A protein surface that mixes hydrocarbon side chains with serines and charged groups sets its partner a double problem: covering the nonpolar atoms while replacing the hydrogen bonds that the polar ones had made with water. Such a site, on a segment of human spectrin beta chain, non-erythrocytic 5 (SPTBN5), was the target for a nanobody. All structures and effects described here came from computational prediction and may not reflect real binding.

Target sequence: TPTMEGSLEFKQHLLPGGRQPSSSSWDSCRGNLQGSSLSLFLDERMAAEKVASIALLDLTGARCERLRGRHGRKHTFSLRLTSGAEILFAAPSEEQAESWWRALGSTAA

Starting nanobody: DVQLVESGGGLVQPGGSLRLSCAASGRTFSSYAMGWFRQAPGKEREFIGAISWRGGSTYYAVSEKGRFTISRDNSKNTLYLQMNSLRPEDTAVYYCAAKTGFTWELPTEYDYWGQGTLVTVSS

This is the structural model for those sequences.
């Protein structure tokens, strides 16, 4: 059973090593947090079947911050990995963004 | 698993253009970020650029000077590389590659590779 799951948008803000990408835009996924791992899937069907994840993120040592409406979305938070990469996320509502932030923050610590 | 086959390589004059294709088969193409690399004789494999799962984001090598454009068509399971203003130093075998996750420049981060297509730029 996942600690948290739901629809998210995401955007790579910083690359590993902390460099900025050439360009980046928001994309959609279904997130599934289990233990210290966050899996991103194309959609709900693939998330339920755990097939063809687009990314698997190890949250050990990661930092999570609320961004409160940055980068063209309202309900945002960021996830900074130990590699220096930073992924921005947007949830469908403020309540869901808060829930994700709390779940990710407790896992990352 | 995904299998990748490049096509579209050949001989082209300096200043010319060429579009490479990378056909994917096997499992879900849209779940992979895709990259283009090239390798000239006697040199290490060089990153050209990468494109996100649905094509909304692209990442080009710092050395790229805007002559190449990466695109994808997920309905056709195909990745493209449009090369313009070609020069003799662009002569190389061009490879497409597939990966998951949020890294892009290192060949070791790509799990699946095509066999390559030769591009020769010569007068």
């Amino acid at each position: 059973t996942p600690t948290m799951e739901g629809s998210l948008e995401f955007k790579q803000h910083l690359l590993p090593g902390g460099r900025q990408p050439s360009s980046s835009s928001w994309d959609s996924c279904r997130g599934n947090l289990q233990g210290s791992s966050l899996s991103l899937f194309l959609d709900e069907r693939m998330a339920a079947e755990k097939v063809a994840s687009i990314a698997l993120l190890d949250l050990t040592g990661a930092r999570c911050e609320r961004l409160r409406g940055r980068h063209g979305r309202k309900h945002t938070f960021s996830l900074r990995l130990t590699s220096g990469a930073e992924i921005l996320f947007a949830a469908p509502s403020e309540e869901q963004a808060e829930s994700w932030w709390r779940a990710l923050g407790s896992t990352a610590a | 698993d995904v299998q990748l086959v490049e096509s579209g390589g050949g001989l082209v004059q300096p200043g010319g253009s060429l579009r490479l294709s990378c056909a994917a088969s096997g499992r879900t193409f849209s779940s992979y970020a895709m990259g283009w690399f090239r390798q000239a004789p006697g040199k290490e494999r060089e990153f050209i650029g990468a494109i996100s799962w649905r094509g909304g984001s692209t990442y080009y090598a710092v050395s790229e000077k805007g002559r190449f454009t990466i695109s994808r068509d997920n309905s056709k399971n195909t990745l493209y590389l449009q090369m313009n203003s070609l020069r003799p130093e662009d002569t190389a075998v061009y490879y497409c590659a597939a990966k998951t996750g949020f890294t892009w420049e290192l060949p070791t981060e790509y799990d699946y590779w095509g066999q390559g297509t030769l591009v020769t730029v010569s007068s």

Residues were numbered sequentially along each chain, without an antibody numbering scheme. Each mutant was made from, and compared with, the parent sequence, meaning the best design up to that point.

## Mutant 1: S30L/R54L/F102L

Leucine replaced one residue in each binding loop. Ser30 in CDR1 had grazed target Leu42. Arg54 in CDR2 had formed a salt bridge with target Asp27 and hydrogen bonds to the backbone of Ser28 and Leu42. Phe102 in CDR3 had nestled among target Phe10, Gln12, Leu40, Ala55, Leu57 and Ile87.

Set against the parent sequence, the mutant was far inferior in predicted binding and was discarded. No reliable bound arrangement emerged. Losing the ion pair or the broad aromatic contact could explain this, but the swaps were not separated.

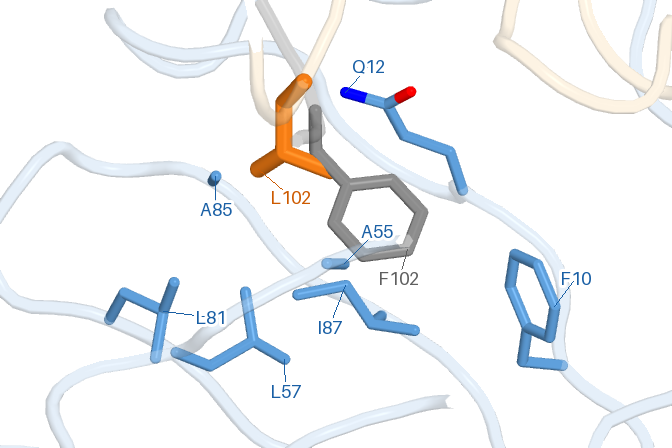
F102L is shown with the old side chain gray, the new one orange, and target residues including Phe10, Leu57 and Ile87 blue. Here and below, any dashes link polar atoms that lie close in one sampled model; the discussion ignores those that don't recur across predictions.

## Mutant 2: T100S/T103V

In CDR3, Thr100 had rested against target Ile54, and Thr103 had brushed target Pro16. The computed effect of T100S/T103V was neutral, and the parent sequence stayed.

Lacking a methyl group, Ser100 only skimmed Ile54, while Val103 lightly met target Gln12 and Leu15. Binder Tyr59 gained a hydrogen bond to target Arg19, but binder Ser57 lost one to the target backbone. Gains and losses may have cancelled.

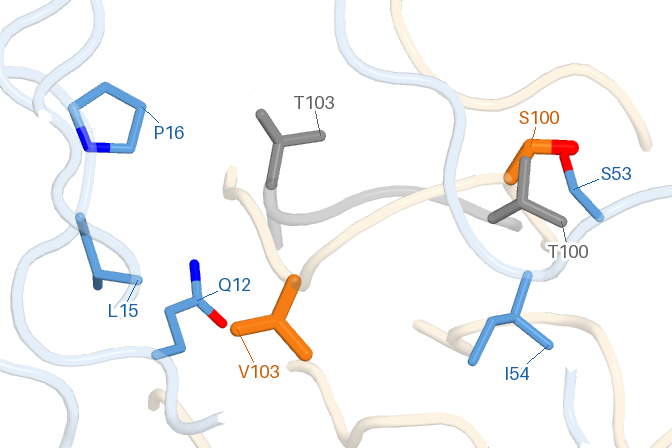
T100S/T103V is shown with target Gln12, Leu15, Pro16 and Ile54.

## Mutant 3: S31T/T100S

Ser31 in CDR1 had lain at the edge of contact with target Leu42, Ala52, Ser53 and Ile54, the last also the partner of binder Thr100. With S31T/T100S, predicted affinity worsened, and neither swap was kept.

Thr31 pressed against target Met46, Ala52 and Ile54, but Ser100 loosened from Ile54 and binder Thr28 left Met46. Since T100S had been tolerated in other company, crowding by Thr31 was a plausible, unproven cause.

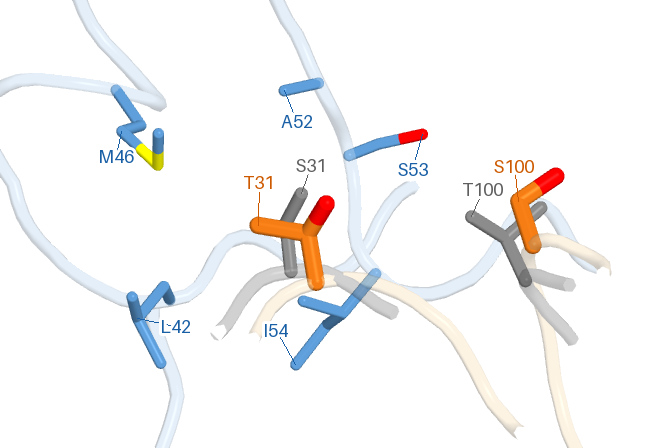
S31T/T100S is shown with target Leu42, Met46, Ala52 and Ile54.

## Mutant 4: A50G

Ala50 in CDR2 had made no lasting contact with the target. A50G appeared to enhance modelled affinity and entered the parent sequence.

Gly50 made no lasting contact either. Binder Thr103 settled against target Pro16, while Thr28 lost target Met46 and Ser57 lost its hydrogen bond to target Ser24. Removing a methyl group may have let the loops adjust, but the contacts did not clearly explain the gain.

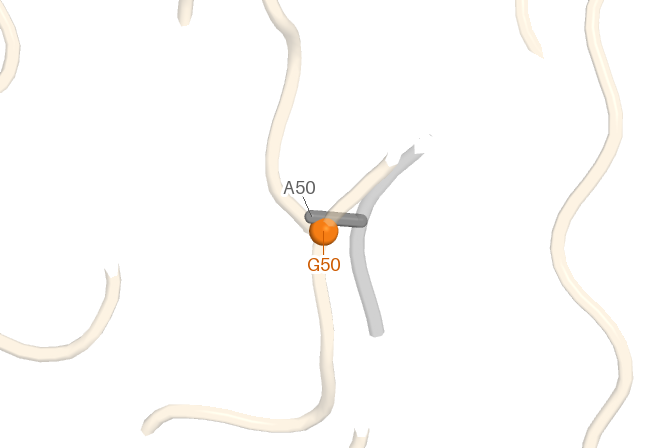
A50G is shown with no target residue near enough to draw.

## Mutant 5: T100W

A bulky indole replaced the small side chain of Thr100, which had leaned on target Ile54. Judged by the prediction, T100W was a large loss for binding, and it was dropped.

The mutant could not be placed on the target with confidence. Tryptophan probably did not fit where the next binder residue, Gly101, made a main-chain hydrogen bond with Ile54.

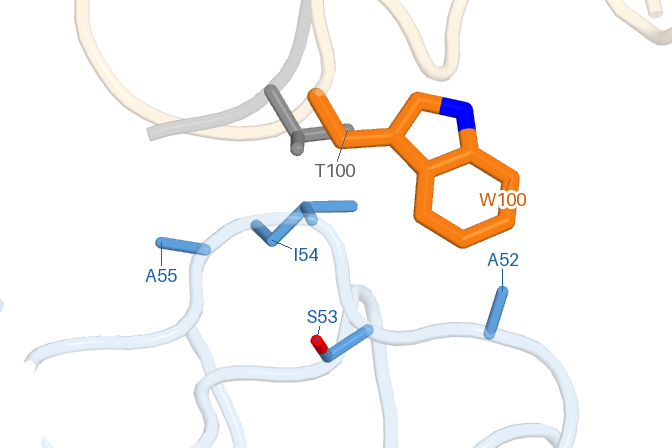
T100W is shown with target Ala52, Ser53, Ile54 and Ala55.

## Mutant 6: S52T

Ser52 in CDR2 had lacked a persistent target partner. Compared with the parent sequence, S52T was predicted to bind slightly less well and was not retained.

Thr52 also found no partner, leaving the result unexplained by contacts. Its added branch may have disturbed the loop carrying Trp53 and Arg54.

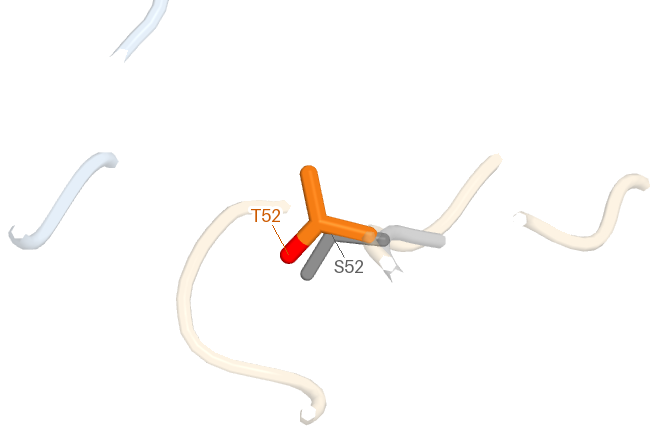
S52T is shown with no target residue within drawing range.

## Mutant 7: S57T/E64V/T103S

Ser57 in CDR2 had lain against target Ser24 and hydrogen-bonded to the backbone of Ser25. Framework Glu64 had no regular contact, and Thr103 had rested on target Pro16. The predicted effect of S57T/E64V/T103S was favorable, and all three swaps were carried forward.

Thr57 met target Pro21 and hydrogen-bonded to Ser24, as suited a side chain with both methyl and hydroxyl groups. Val64 remained unengaged, and Ser103 only grazed Pro16. Binder Ser31 and Gly56 gained hydrogen bonds to the target backbone at Ala52 and Ser25, respectively. Better seating of CDR2 was a reasonable inference, though no single swap could be credited.

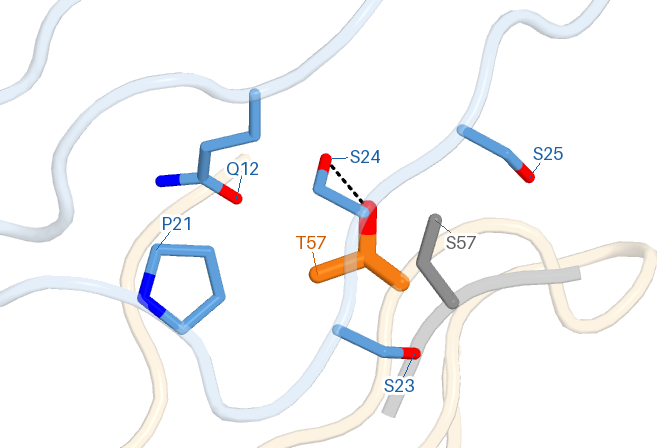
S57T is shown with target Pro21, Ser23, Ser24 and Ser25.

## Mutant 8: T28I/S30R

In CDR1, Thr28 now had no stable contact, and Ser30 just reached target Leu42. With T28I/S30R, expected affinity was maintained, and the parent sequence stood.

Ile28 met target Met46. Arg30 lay along Leu42 and paired with target Asp43, but also approached the positive target Arg45. That repulsion may have offset the gains, as may the loss of binder Ser31's hydrogen bond and of binder Glu105's salt bridge to target Arg19.

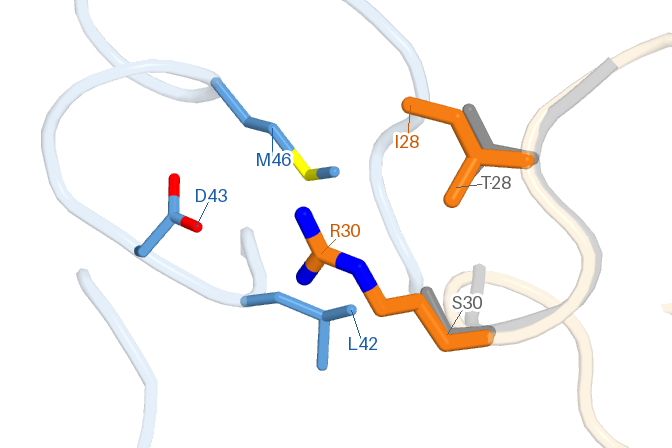
T28I/S30R is shown with target Leu42, Asp43 and Met46.

## Mutant 9: T28I/M34V

Neither Thr28 nor Met34, both in CDR1, had consistently touched the target. T28I/M34V seemed to leave predicted affinity intact and was not adopted.

Ile28 merely brushed target Asp43, and Val34 stayed out of the interface. Binder Trp53 and Arg54 gained packing against target Leu42 while Ser31 released target Ala52, apparently an even exchange.

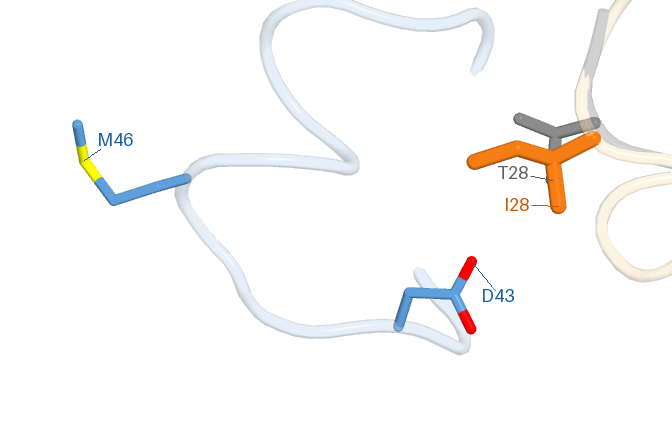
T28I is shown with target Asp43 and Met46.

## Mutant 10: T28I/S30R/M34V/E109D

Three CDR1 swaps were combined with a shortening of Glu109 in CDR3. Of the old residues, only Ser30 had a target partner, lightly touching Leu42. On the computed evidence, the combination made little difference to binding, and it was set aside.

Ile28 rested on target Ala52, and Arg30 contacted target Leu42 and Met46 while bridging to Asp43. Val34 and Asp109 found no partners. The ion pair may have done little more than repay the cost of displacing water.

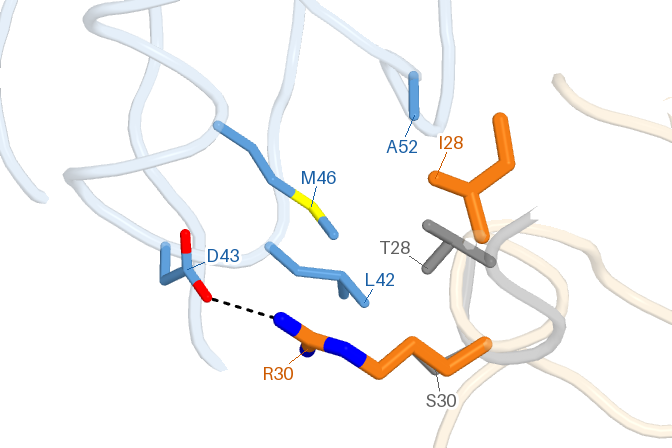
T28I/S30R is shown with target Leu42, Asp43, Met46 and Ala52.

## Mutant 11: T28I/S30R/M34V

The same CDR1 swaps were made with Glu109 left in place, again replacing only Ser30's faint contact with target Leu42. In modelled binding, the mutant was indistinguishable from the parent sequence, which was retained.

Ile28 and Arg30 repeated their contacts, but binder Arg27 and Arg30 both lay near target Arg45, and Thr57 left target Pro21. Comparison with mutants 8 and 10 suggested that neither M34V nor E109D mattered much here.

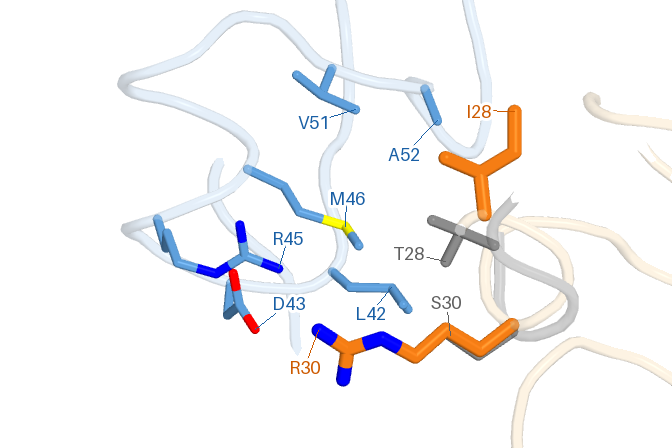
T28I/S30R is shown with target Leu42, Asp43, Arg45, Met46 and Ala52.

## Mutant 12: T28I/S30R/T108S/E109D

The CDR1 pair was joined by two conservative CDR3 swaps. Thr28, Thr108 and Glu109 had made no sustained contacts, and Ser30 had skimmed target Leu42. The effect on predicted binding was slightly favorable, and this mutant became the parent sequence.

Arg30 again lay against Leu42 and paired with target Asp43, while Ile28, Ser108 and Asp109 remained unengaged and Ser31 lost its hydrogen bond. These contacts did not explain the small gain, since the same salt bridge had appeared in neutral mutants. T108S, the only new swap, may have acted indirectly but was never tested alone.

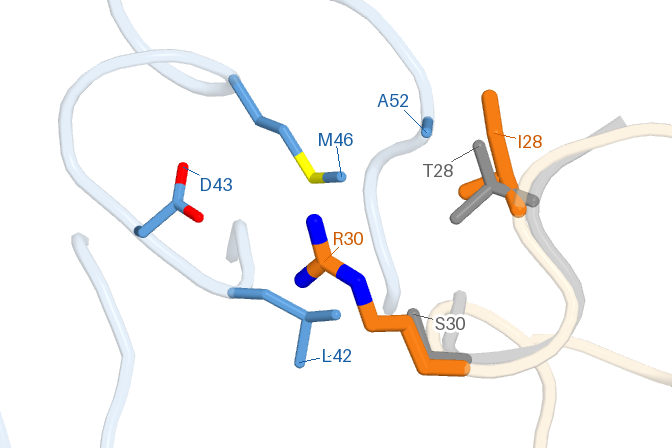
T28I/S30R is shown beside target Leu42, Asp43, Met46 and Ala52.

## Mutant 13: R54W/S103K/W104H

Arg54 had held target Asp27 and the backbone of Ser28 and Leu42. In CDR3, Ser103 had grazed target Pro16, and Trp104 had hydrogen-bonded to target Gln12 while covering Leu15. With R54W/S103K/W104H, computed affinity worsened sharply, and the swaps were rejected.

No dependable complex was obtained. Tryptophan, like leucine earlier, could not supply arginine's charge, which pointed to position 54. A new charge at 103 or a smaller ring at 104 could also have contributed.

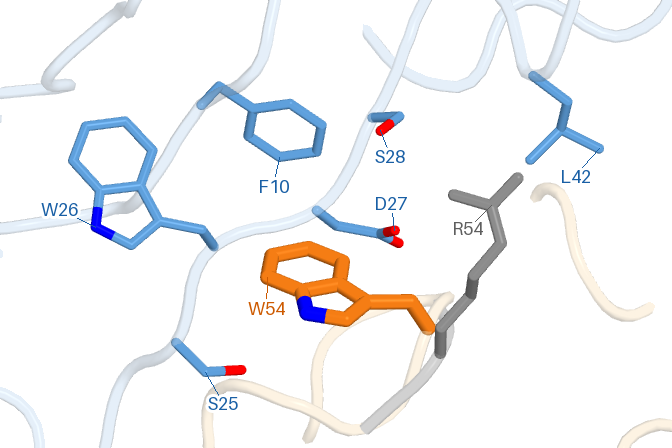
R54W is shown with target Phe10, Asp27, Ser28 and Leu42.

## Mutant 14: Y59A

Tyr59 in CDR2 had lain against target Leu15 and Pro21 and hydrogen-bonded to Arg19. Y59A appeared to leave predicted affinity intact, and the parent sequence kept its tyrosine.

Ala59 scarcely reached target Leu15 and Ser22. Binder Trp104 also lost Leu15, while Ile28 gained target Met46. Either the ring's contacts were worth little, or the gain in CDR1 compensated.

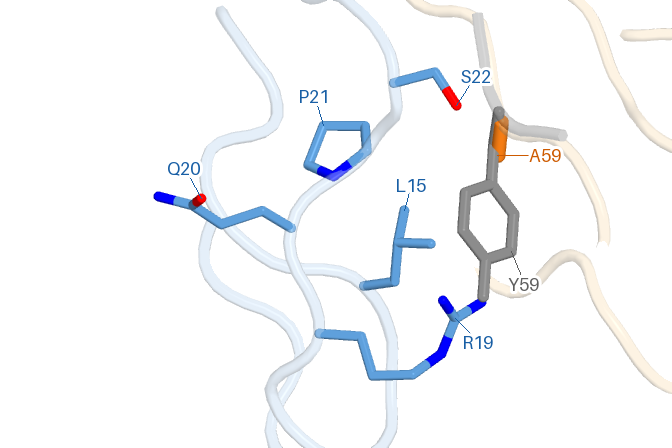
Y59A is shown with target Leu15, Arg19, Pro21 and Ser22.

## The resulting design

Mutant 12 was the best overall. It carried T28I/S30R/A50G/S57T/E64V/T103S/T108S/E109D and was predicted to bind far better than the starting nanobody, with a confidently modelled interface.

Final sequence: DVQLVESGGGLVQPGGSLRLSCAASGRIFRSYAMGWFRQAPGKEREFIGGISWRGGTTYYAVSVKGRFTISRDNSKNTLYLQMNSLRPEDTAVYYCAAKTGFSWELPSDYDYWGQGTLVTVSS

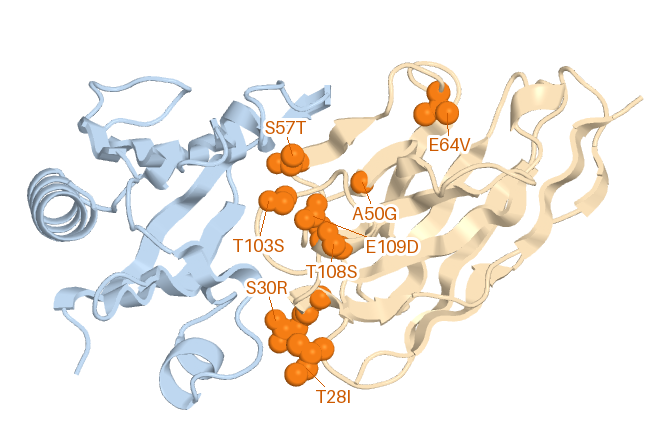
The whole final complex is shown with the target pale blue, the binder pale orange, and side chains that differ from the start as orange spheres.

The predictions favored aromatic cover for the target's nonpolar patch, with binder Phe102 among Phe10, Leu40, Ala55, Leu57 and Ile87, and binder Trp53 against Phe10 and Ile54. Complementary charges accompanied it: binder Arg54 with target Asp27, Glu105 with target Arg19 and, with less evident benefit, Arg30 with target Asp43. Binder residues 56 to 60 met the target's run of Ser22 to Ser25 largely through backbone hydrogen bonds. A small hydroxyl-bearing threonine suited position 57, whereas the ring at 59 was dispensable.

On the binder, the predictions also favored glycine at 50, a small side chain at 100, serine narrowly over threonine at 52 and, tentatively, serine at 31. They argued against bulk at 100 and against replacing Arg54 or Phe102, although those two were changed only alongside other swaps. Extra CDR1 contacts alone brought no clear predicted benefit.